# Antibody Fv design against a bacterial transcriptional regulator

This site on a bacterial transcriptional regulator poses a problem of mixed charge. Arginines and glutamates lie close together on its helices, beside a loop of small and uncharged residues, so a binder must suit both signs of charge and a neutral stretch as well.

Target sequence: MTGSAVSKRIGKRIRQIRGGKSISQEDLAGDAGLNRAYVGYIERGERNPSTETLARIAKALKVPLQKLFE

Starting Fv: VH: EVKLVESGGGLVAPGGSLKLSCAASGFTFSTYQMSWVRQTPEKRLEWVAYINDDSDDIYYPDTVKGRFTISRDNAKNTLYLQMSSLKSEDTAIYYCIRFKNSLDYWGQGTTLTVSS VL: DVLMTQTPLSLPVSLGDQASISCRSSQTLKDDDGKIYLEWYLQKPGQSPKLLIYRVSNRYSGVPDRFSGSGSGTDFTLKISRVEAEDLGVYYCFQYLEYPFTFGGGTKLEIK

A model of the two together, with the target as the first chain:
């Protein structure tokens, strides 16, 4: 599939996991060492984060990195 | 005590280049995101660069994109701003700023003057 | 870009007065979680700016309780209940909802 579709799917998954744990974008960003606006862009599929950035997000969400691709 | 000390400002001709430095102490520099903000002679504040703690997330507004480069050396606790193709509109006091959810500590600033 | 408009540009006061400074954004500063990303900074004469208020109404560490922030949507207010000499300077609002992060033009609080 396209990179845009993959980015949107990953972003949606991040938002779902974060929402299920009642974690705000601001808290996720702070724990991941990212600014909140960038987390917002990632969740909406407006940015293509590196694997390293996704790993930091997964760590902050306390899930395995693979969860973000499901 | 948190300290951010900028240096490297000066007088530069239009089209010139200059590199600013910011020495950090009193906090764990490597865990903080950093920014540069400038204050024009008219006292307007403009955010000009952002870098996260490990340099894998960097942002510039269009006014400086392609001309300015933010970087950091976490081993030396130092933030940098490399500026090129300088214009008179770049004349300002440049502040080095610690960022973690907010711009919560500003250095004293270093002045760049771009004049022919 | 999000335009931040401050009024007034200059606010002359007597010590002990209440002061009110207004900031308006060209679009909402609310994120998907309902949080609003508006801050206030004070730059005293000869100093660099310092953070006063984050997320509309939260005082940063060491900021006196005579400072209070409020607002929602696109309209925000900083109030100082009793102005002291140390409060004089230029106040800036700042949005960090989206890139580029932008400041208001400033409001100078000065003695009549």
């Amino acid at each position: 599939m396209t990179g845009s579709a993959v980015s949107k799917r990953i972003g949606k998954r991040i938002r779902q996991i974060r929402g299920g744990k009642s974690i705000s974008q601001e808290d996720l960003a702070g724990d991941a060492g990212l600014n909140r606006a960038y987390v917002g862009y990632i969740e909406r599929g407006e940015r293509n984060p590196s694997t390293e950035t996704l790993a930091r997000i997964a760590k902050a969400l306390k899930v395995p990195l693979q969860k973000l691709f499901e | 005590e948190v300290k951010l000390v900028e240096s490297g400002g000066g007088l530069v001709a239009p089209g010139g280049s200059l590199k600013l430095s910011c020495a950090a102490s009193g906090f764990t520099f490597s865990t903080y995101q950093m920014s540069w903000v400038r204050q024009t002679p008219e006292k307007r504040l403009e955010w000009v660069a952002y870098i996260n703690d490990d340099s894998d997330d960097i942002y510039y507004p269009d006014t400086v994109k392609g001309r300015f480069t933010i970087s950091r050396d976490n081993a030396k606790n130092t933030l940098y701003l490399q500026m090129s193709s300088l214009k008179s509109e770049d004349t300002a006091i440049y502040y080095c700023i610690r960022f973690k959810n907010s711009l919560d500590y500003w250095g004293q600033g270093t002045t760049l003057t771009v004049s022919s | 870009d999000v335009l931040m408009t401050q009024t007034p540009l200059s606010l002359p006061v007597s010590l002990g007065d209440q002061a009110s400074i207004s900031c308006r954004s060209s679009q909402t500063l609310k994120d998907d979680d309902g949080k609003i990303y508006l801050e206030w900074y004070l730059q005293k004469p000869g100093q660099s700016p310092k953070l006063l208020i984050y997320r509309v109404s939260n005082r940063y560490s060491g900021v006196p309780d005579r400072f209070s922030g409020s607002g929602s949507g696109t309209d925000f207010t900083l109030k100082i209940s009793r102005v002291e000499a140390e409060d004089l300077g230029v106040y800036y609002c700042f949005q960090y909802l989206e890139y580029p992060f932008t400041f208001g033009g400033g409001t100078k609080l000065e003695i009549k």

All structures and binding changes here are predictions of a computational model, not observations. H: and L: mark the heavy and light chains, each numbered sequentially, and unprefixed residues belong to the target. Each trial modifies the current lead, initially the starting Fv, and is compared with it.

Trial 1. H:p.Asp56Ala, H:p.Asp57Ser and L:p.Tyr99Phe come together. H:Asp56 hydrogen-bonds to Thr53 and pairs with Arg56, H:Asp57 rests against Tyr38, and L:Tyr99 touches Asn35, Ala37 and Tyr41, hydrogen-bonding to Asn35. The variant is predicted to bind worse. Serine and phenylalanine preserve the packing, but alanine makes no lasting contact and the bond to Asn35 goes. Lost polar partners are the likely cost.

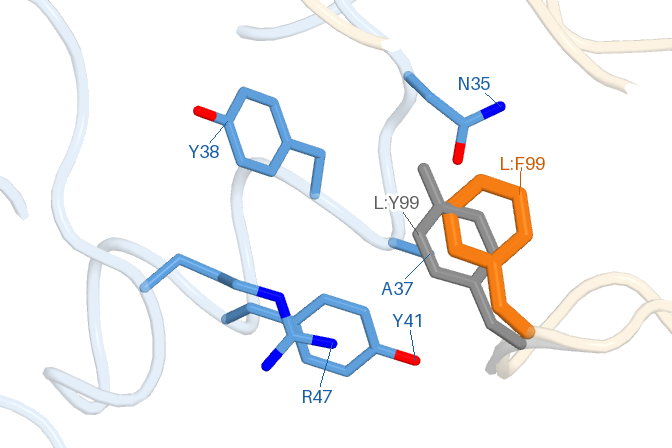
L:p.Tyr99Phe near Asn35, Ala37 and Tyr41, with the old side chain gray, the new one orange and target residues blue. Here and below, any dashes link polar atoms that lie close in one sampled model; a bond that most other predictions lack is treated as absent in the text.

Trial 2. H:p.Tyr50His, H:p.Asp54Glu and L:p.Tyr99Pro alter a hydrogen-bond donor to the Asn35 backbone, a salt-bridge partner of Arg56 and the ring against Tyr41, respectively. The calculation strongly disfavors the set and yields no reliable complex. Proline lacks the backbone NH that probably bonds to Tyr41, and histidine may fall short of Asn35.

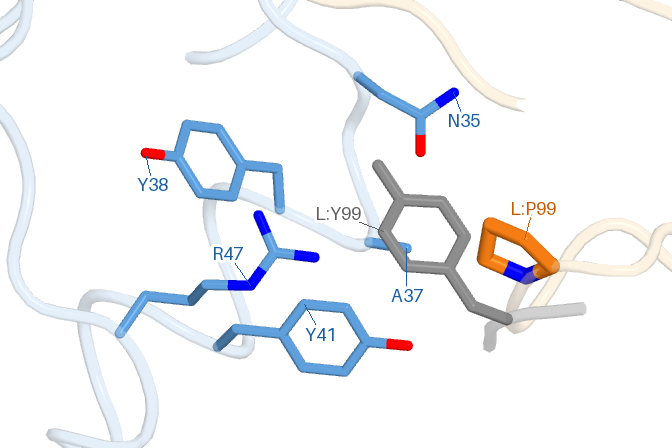
L:p.Tyr99Pro beside Asn35, Ala37 and Tyr41.

Trial 3. The mutations are H:p.Asp54Tyr, H:p.Asn101His and L:p.Tyr96Lys. H:Asp54 pairs with Arg56, H:Asn101 grazes Glu26 and Gly30, and the L:Tyr96 backbone bonds to Arg36. This combination outperforms the current lead in silico and replaces it. H:Tyr54 lies against Arg56, H:His101 meets Glu26, and L:Lys96 adds a salt bridge to Glu26 while keeping the backbone bond. Better coverage of Glu26 may outweigh the loss of Arg56 pairing by H:Asp54 and H:Asp53.

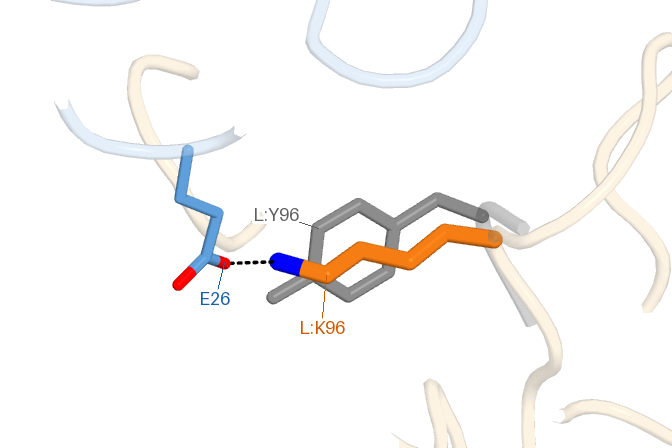
L:p.Tyr96Lys with Glu26.

Trial 4. H:p.Asp56Val and L:p.Asp33Ile remove carboxylates, the first paired with Arg56 and the second with Arg15 and Arg18, while L:p.Tyr37Arg replaces a ring against Arg36. The variant scores far below the current lead, and its placement is uncertain. Hydrophobic side chains plausibly leave those arginines without compensation for their charge.

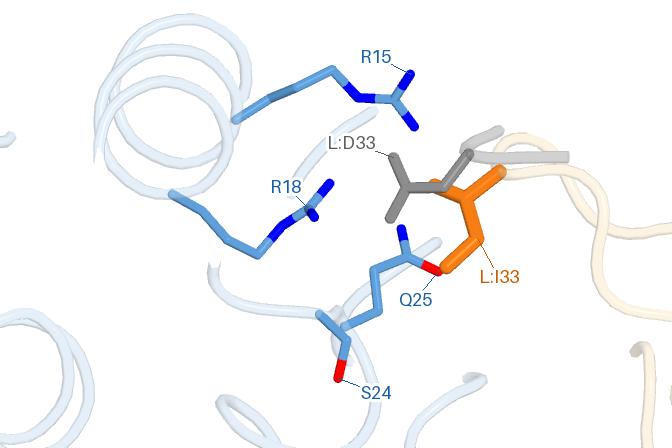
L:p.Asp33Ile near Arg15, Arg18, Ser24 and Gln25.

Trial 5. H:p.Tyr50Ala, H:p.Asp56Ser and H:p.Lys100Ala shorten side chains that contact Asn35, Arg56 and Gly30, respectively. Much worse binding is predicted. No dependable complex emerges, but the small replacements probably leave gaps, and serine cannot form a salt bridge.

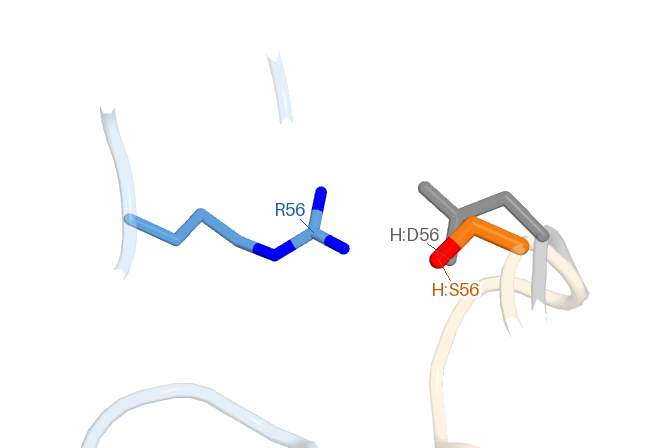
H:p.Asp56Ser near Arg56, with the variant overlaid on the earlier design's pose.

Trial 6. H:p.Asn52Ser and H:p.Asp53Thr change neighbors in CDR-H2. H:Asn52 bonds to the Gly33 backbone, which H:Asp53 only brushes. The pair is favored by the calculation and becomes the current lead. Serine makes little contact, but H:Thr53 settles against Gly33, bonding to its backbone through both main chain and hydroxyl. H:Gln33 also engages the Gly33–Asn35 loop more fully. Glycine leaves its backbone accessible, which likely suits a short hydroxyl side chain.

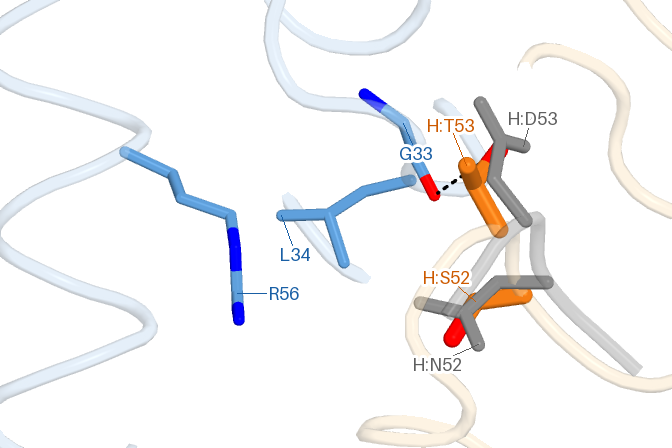
H:p.Asn52Ser and H:p.Asp53Thr near Gly33, Leu34 and Arg56.

Trial 7. H:p.Tyr50Ile replaces the tyrosine bonded to the Asn35 backbone, and H:p.Asp57Glu lengthens the acid against Tyr38. The result underperforms in silico. Both new residues still touch their partners, but isoleucine cannot supply the hydrogen bond, and H:Phe99 leaves Asn35. A looser hold on this loop may be responsible.

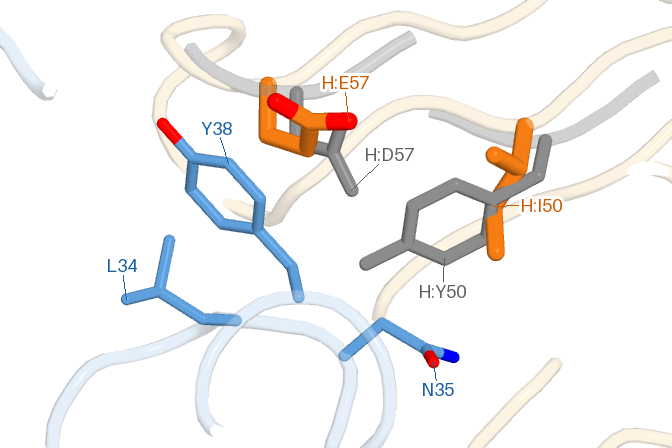
H:p.Asp57Glu and H:p.Tyr50Ile with Leu34, Asn35 and Tyr38.

Trial 8. H:p.Tyr54Met and L:p.Phe101Trp exchange the ring on Arg56 and the ring on Asn35 and Ala37. They are predicted to be highly damaging, leaving no trustworthy binding mode. Tryptophan could crowd Ala37, or methionine could be a poorer surface for arginine.

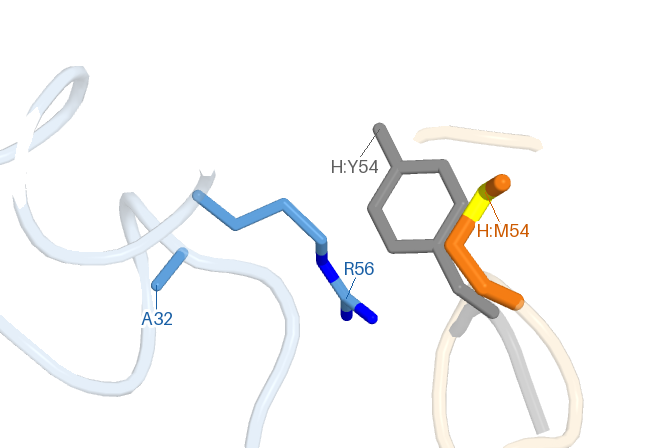
H:p.Tyr54Met near Ala32 and Arg56.

Trial 9. H:p.Tyr50His, L:p.Leu97His and L:p.Phe101Ile surround the Asn35–Ala37 stretch. H:Tyr50 bonds to Asn35, the L:Leu97 backbone bonds to Arg36, and L:Phe101 covers Asn35 and Ala37. The calculation heavily disfavors this variant and cannot place it with confidence. Shrinking both aromatics may remove the support around Asn35.

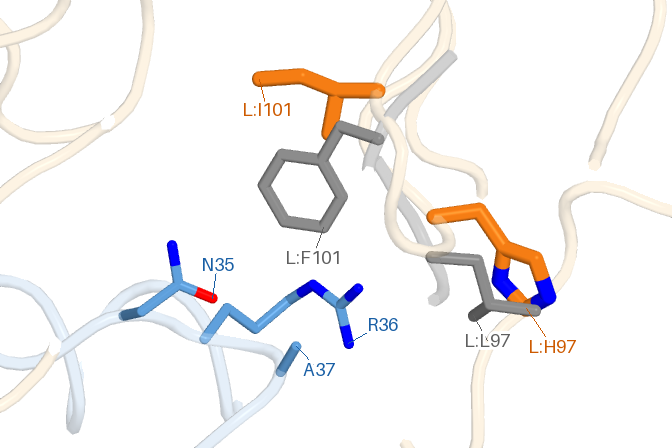
L:p.Leu97His and L:p.Phe101Ile beside Asn35, Arg36 and Ala37.

Trial 10. H:p.Asp56Asn neutralizes the partner of Thr53 and Arg56, while L:p.Tyr37Arg and L:p.Leu97Arg alter residues touching Arg36. The design is predicted to bind far worse. Asparagine keeps the bond to Thr53 but loses the salt bridge. L:Arg37 pairs with Glu26 yet sits near Arg36, and L:Arg97 approaches Arg36 and Arg44. Repulsion probably compounds the lost charge pair.

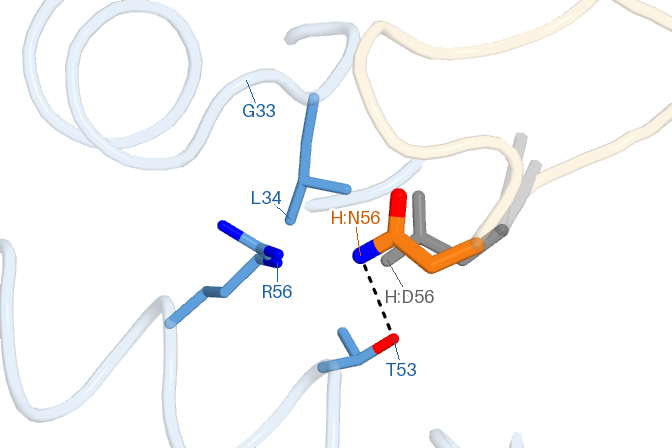
H:p.Asp56Asn near Thr53 and Arg56.

Trial 11. H:p.Gln33Asp and H:p.Thr53Val change residues bonded to the loop backbone, H:Gln33 at Leu34 and Asn35, and H:Thr53 at Gly33. The pair scores far below the current lead. Aspartate scarcely reaches the loop, and valine touches Gly33 without bonding. The loop appears to need hydrogen-bond donors, which neither side chain offers.

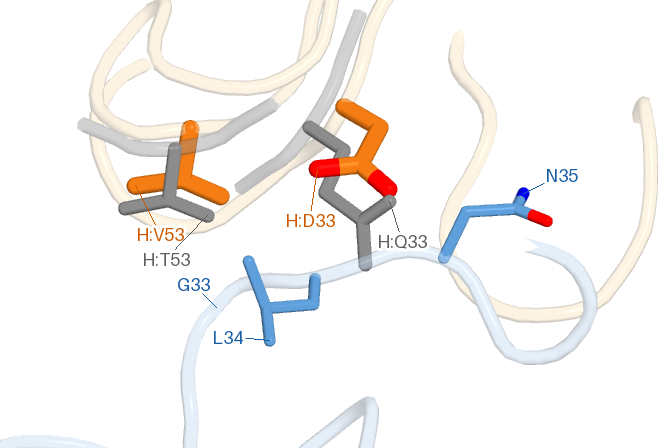
H:p.Gln33Asp and H:p.Thr53Val with Gly33, Leu34 and Asn35.

Trial 12. This trial combines H:p.Phe99Tyr, L:p.Lys35Arg and L:p.Tyr37Arg. H:Phe99 contacts Asn35, L:Lys35 skims Ser24, and L:Tyr37 lies against Arg36. The set is predicted to be advantageous and is carried forward. H:Tyr99 stays on Asn35, and both arginines pair with Glu26 as L:Lys96 lets go. L:Asp31 gains a salt bridge to Arg36, perhaps offsetting repulsion from L:Arg37. L:p.Tyr37Arg also appears in trials 4 and 10, so its accompanying mutations seem to matter, and both of those sets remove H:Asp56.

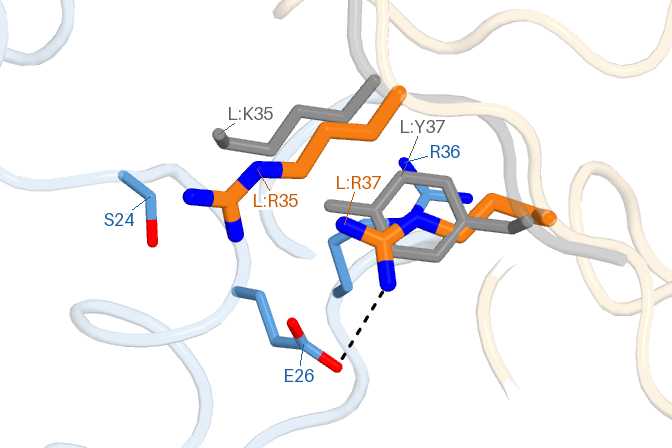
L:p.Tyr37Arg and L:p.Lys35Arg near Ser24, Glu26 and Arg36.

Trial 13. H:p.Thr53Val, H:p.His101Tyr and L:p.Leu97Asp replace residues contacting Gly33, Glu26 and Arg36, respectively. The variant underperforms badly in silico. Those contacts persist, but valine lacks the hydroxyl bond to Gly33, and L:Asp97 gains no salt bridge. L:Asp33 also loses Arg18 and lies near the like-charged Glu26. These shifts may contribute, though they do not clearly explain so large a drop.

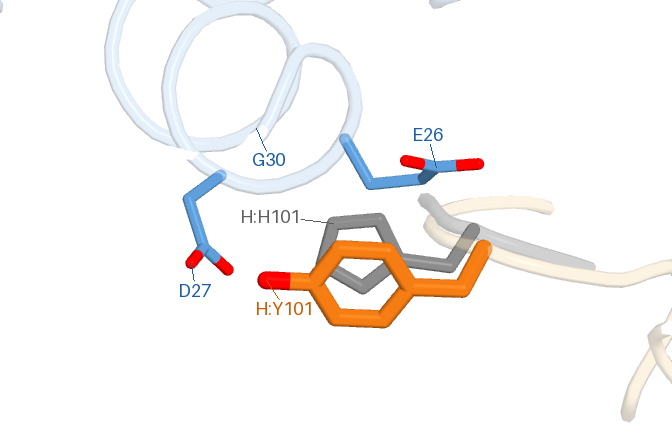
H:p.His101Tyr near Glu26, Asp27 and Gly30.

Trial 14. The mutations are H:p.Ser52Ala, H:p.Thr53Arg and L:p.Arg35Lys. H:Ser52 has only glancing contact with the loop, H:Thr53 bonds to Gly33, and L:Arg35 pairs with Glu26. The calculation disfavors the change. Alanine remains peripheral, H:Arg53 keeps only the main-chain bond and packing, and lysine has no stable partner. The missing hydroxyl and lysine's shorter reach could each matter.

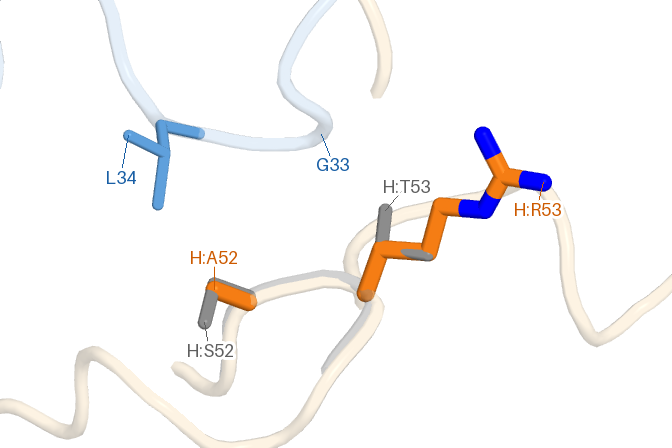
H:p.Thr53Arg and H:p.Ser52Ala beside Gly33 and Leu34.

Trial 15. L:p.Ile36Ser and L:p.Val56Ala alter residues without lasting target contact, and L:p.Arg37Leu replaces a residue touching Glu26 and Arg36. Predicted binding is worse. Leucine still meets Arg36 but cannot pair with Glu26. L:Lys96 regains Glu26 and loses its bond to Arg36, as does L:Asp31 its salt bridge there. The weakened network may be the cause, though the other mutations could disturb loop shape.

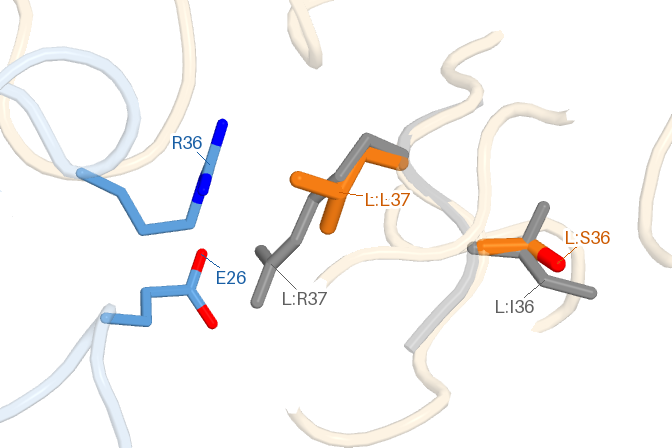
L:p.Arg37Leu and L:p.Ile36Ser near Glu26 and Arg36.

Trial 16. H:p.Ser52Pro, H:p.Tyr54Gln and H:p.Tyr99Ala replace a serine at the edge of the target loop and the rings on Arg56 and Asn35. The combination is predicted to be severely damaging. Glutamine still touches Arg56, but alanine leaves Asn35, and both H:Gln33 and H:Thr53 lose bonds to the loop backbone. Proline may distort CDR-H2 while alanine opens a gap.

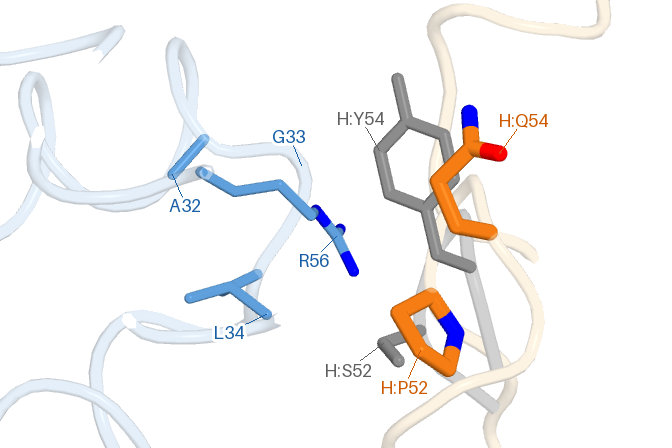
H:p.Tyr54Gln and H:p.Ser52Pro near Gly33, Leu34 and Arg56.

The best design is that of trial 12, which also carries the mutations of trials 3 and 6. It is predicted to bind far better than the starting Fv, with a confidently modelled interface.

Final Fv: VH: EVKLVESGGGLVAPGGSLKLSCAASGFTFSTYQMSWVRQTPEKRLEWVAYISTYSDDIYYPDTVKGRFTISRDNAKNTLYLQMSSLKSEDTAIYYCIRYKHSLDYWGQGTTLTVSS VL: DVLMTQTPLSLPVSLGDQASISCRSSQTLKDDDGRIRLEWYLQKPGQSPKLLIYRVSNRYSGVPDRFSGSGSGTDFTLKISRVEAEDLGVYYCFQKLEYPFTFGGGTKLEIK

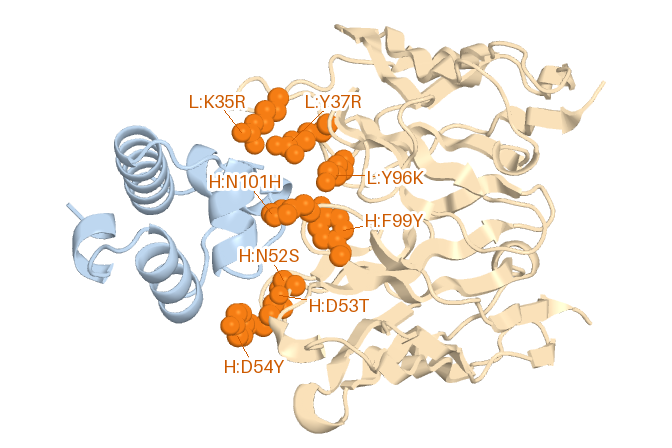
The final complex, with the target pale blue, the binder pale orange and side chains that differ from the start as orange spheres.

Although no mutation is tested alone, the predictions favor a consistent pattern. The Gly33–Asn35 backbone wants hydrogen-bond donors of suitable reach, supplied by H:Gln33, H:Tyr50 and H:Thr53. Aromatic rings at H:99, L:99 and L:101 surround Asn35, with the light-chain pair also covering Ala37. Arg56 suits a carboxylate at H:56 with tyrosine alongside at H:54. Glu26 suits arginines at L:35, L:37 and L:55, while aspartates at L:31, L:32 and L:33 meet Arg36, Arg44 and Arg18.

The predictions argue against neutralizing H:Asp56, removing the hydroxyls of H:Tyr50 or H:Thr53, and shrinking the rings around Asn35. They also caution against proline at H:52 or L:99 and against positive charge at L:97, close to Arg36 and Arg44.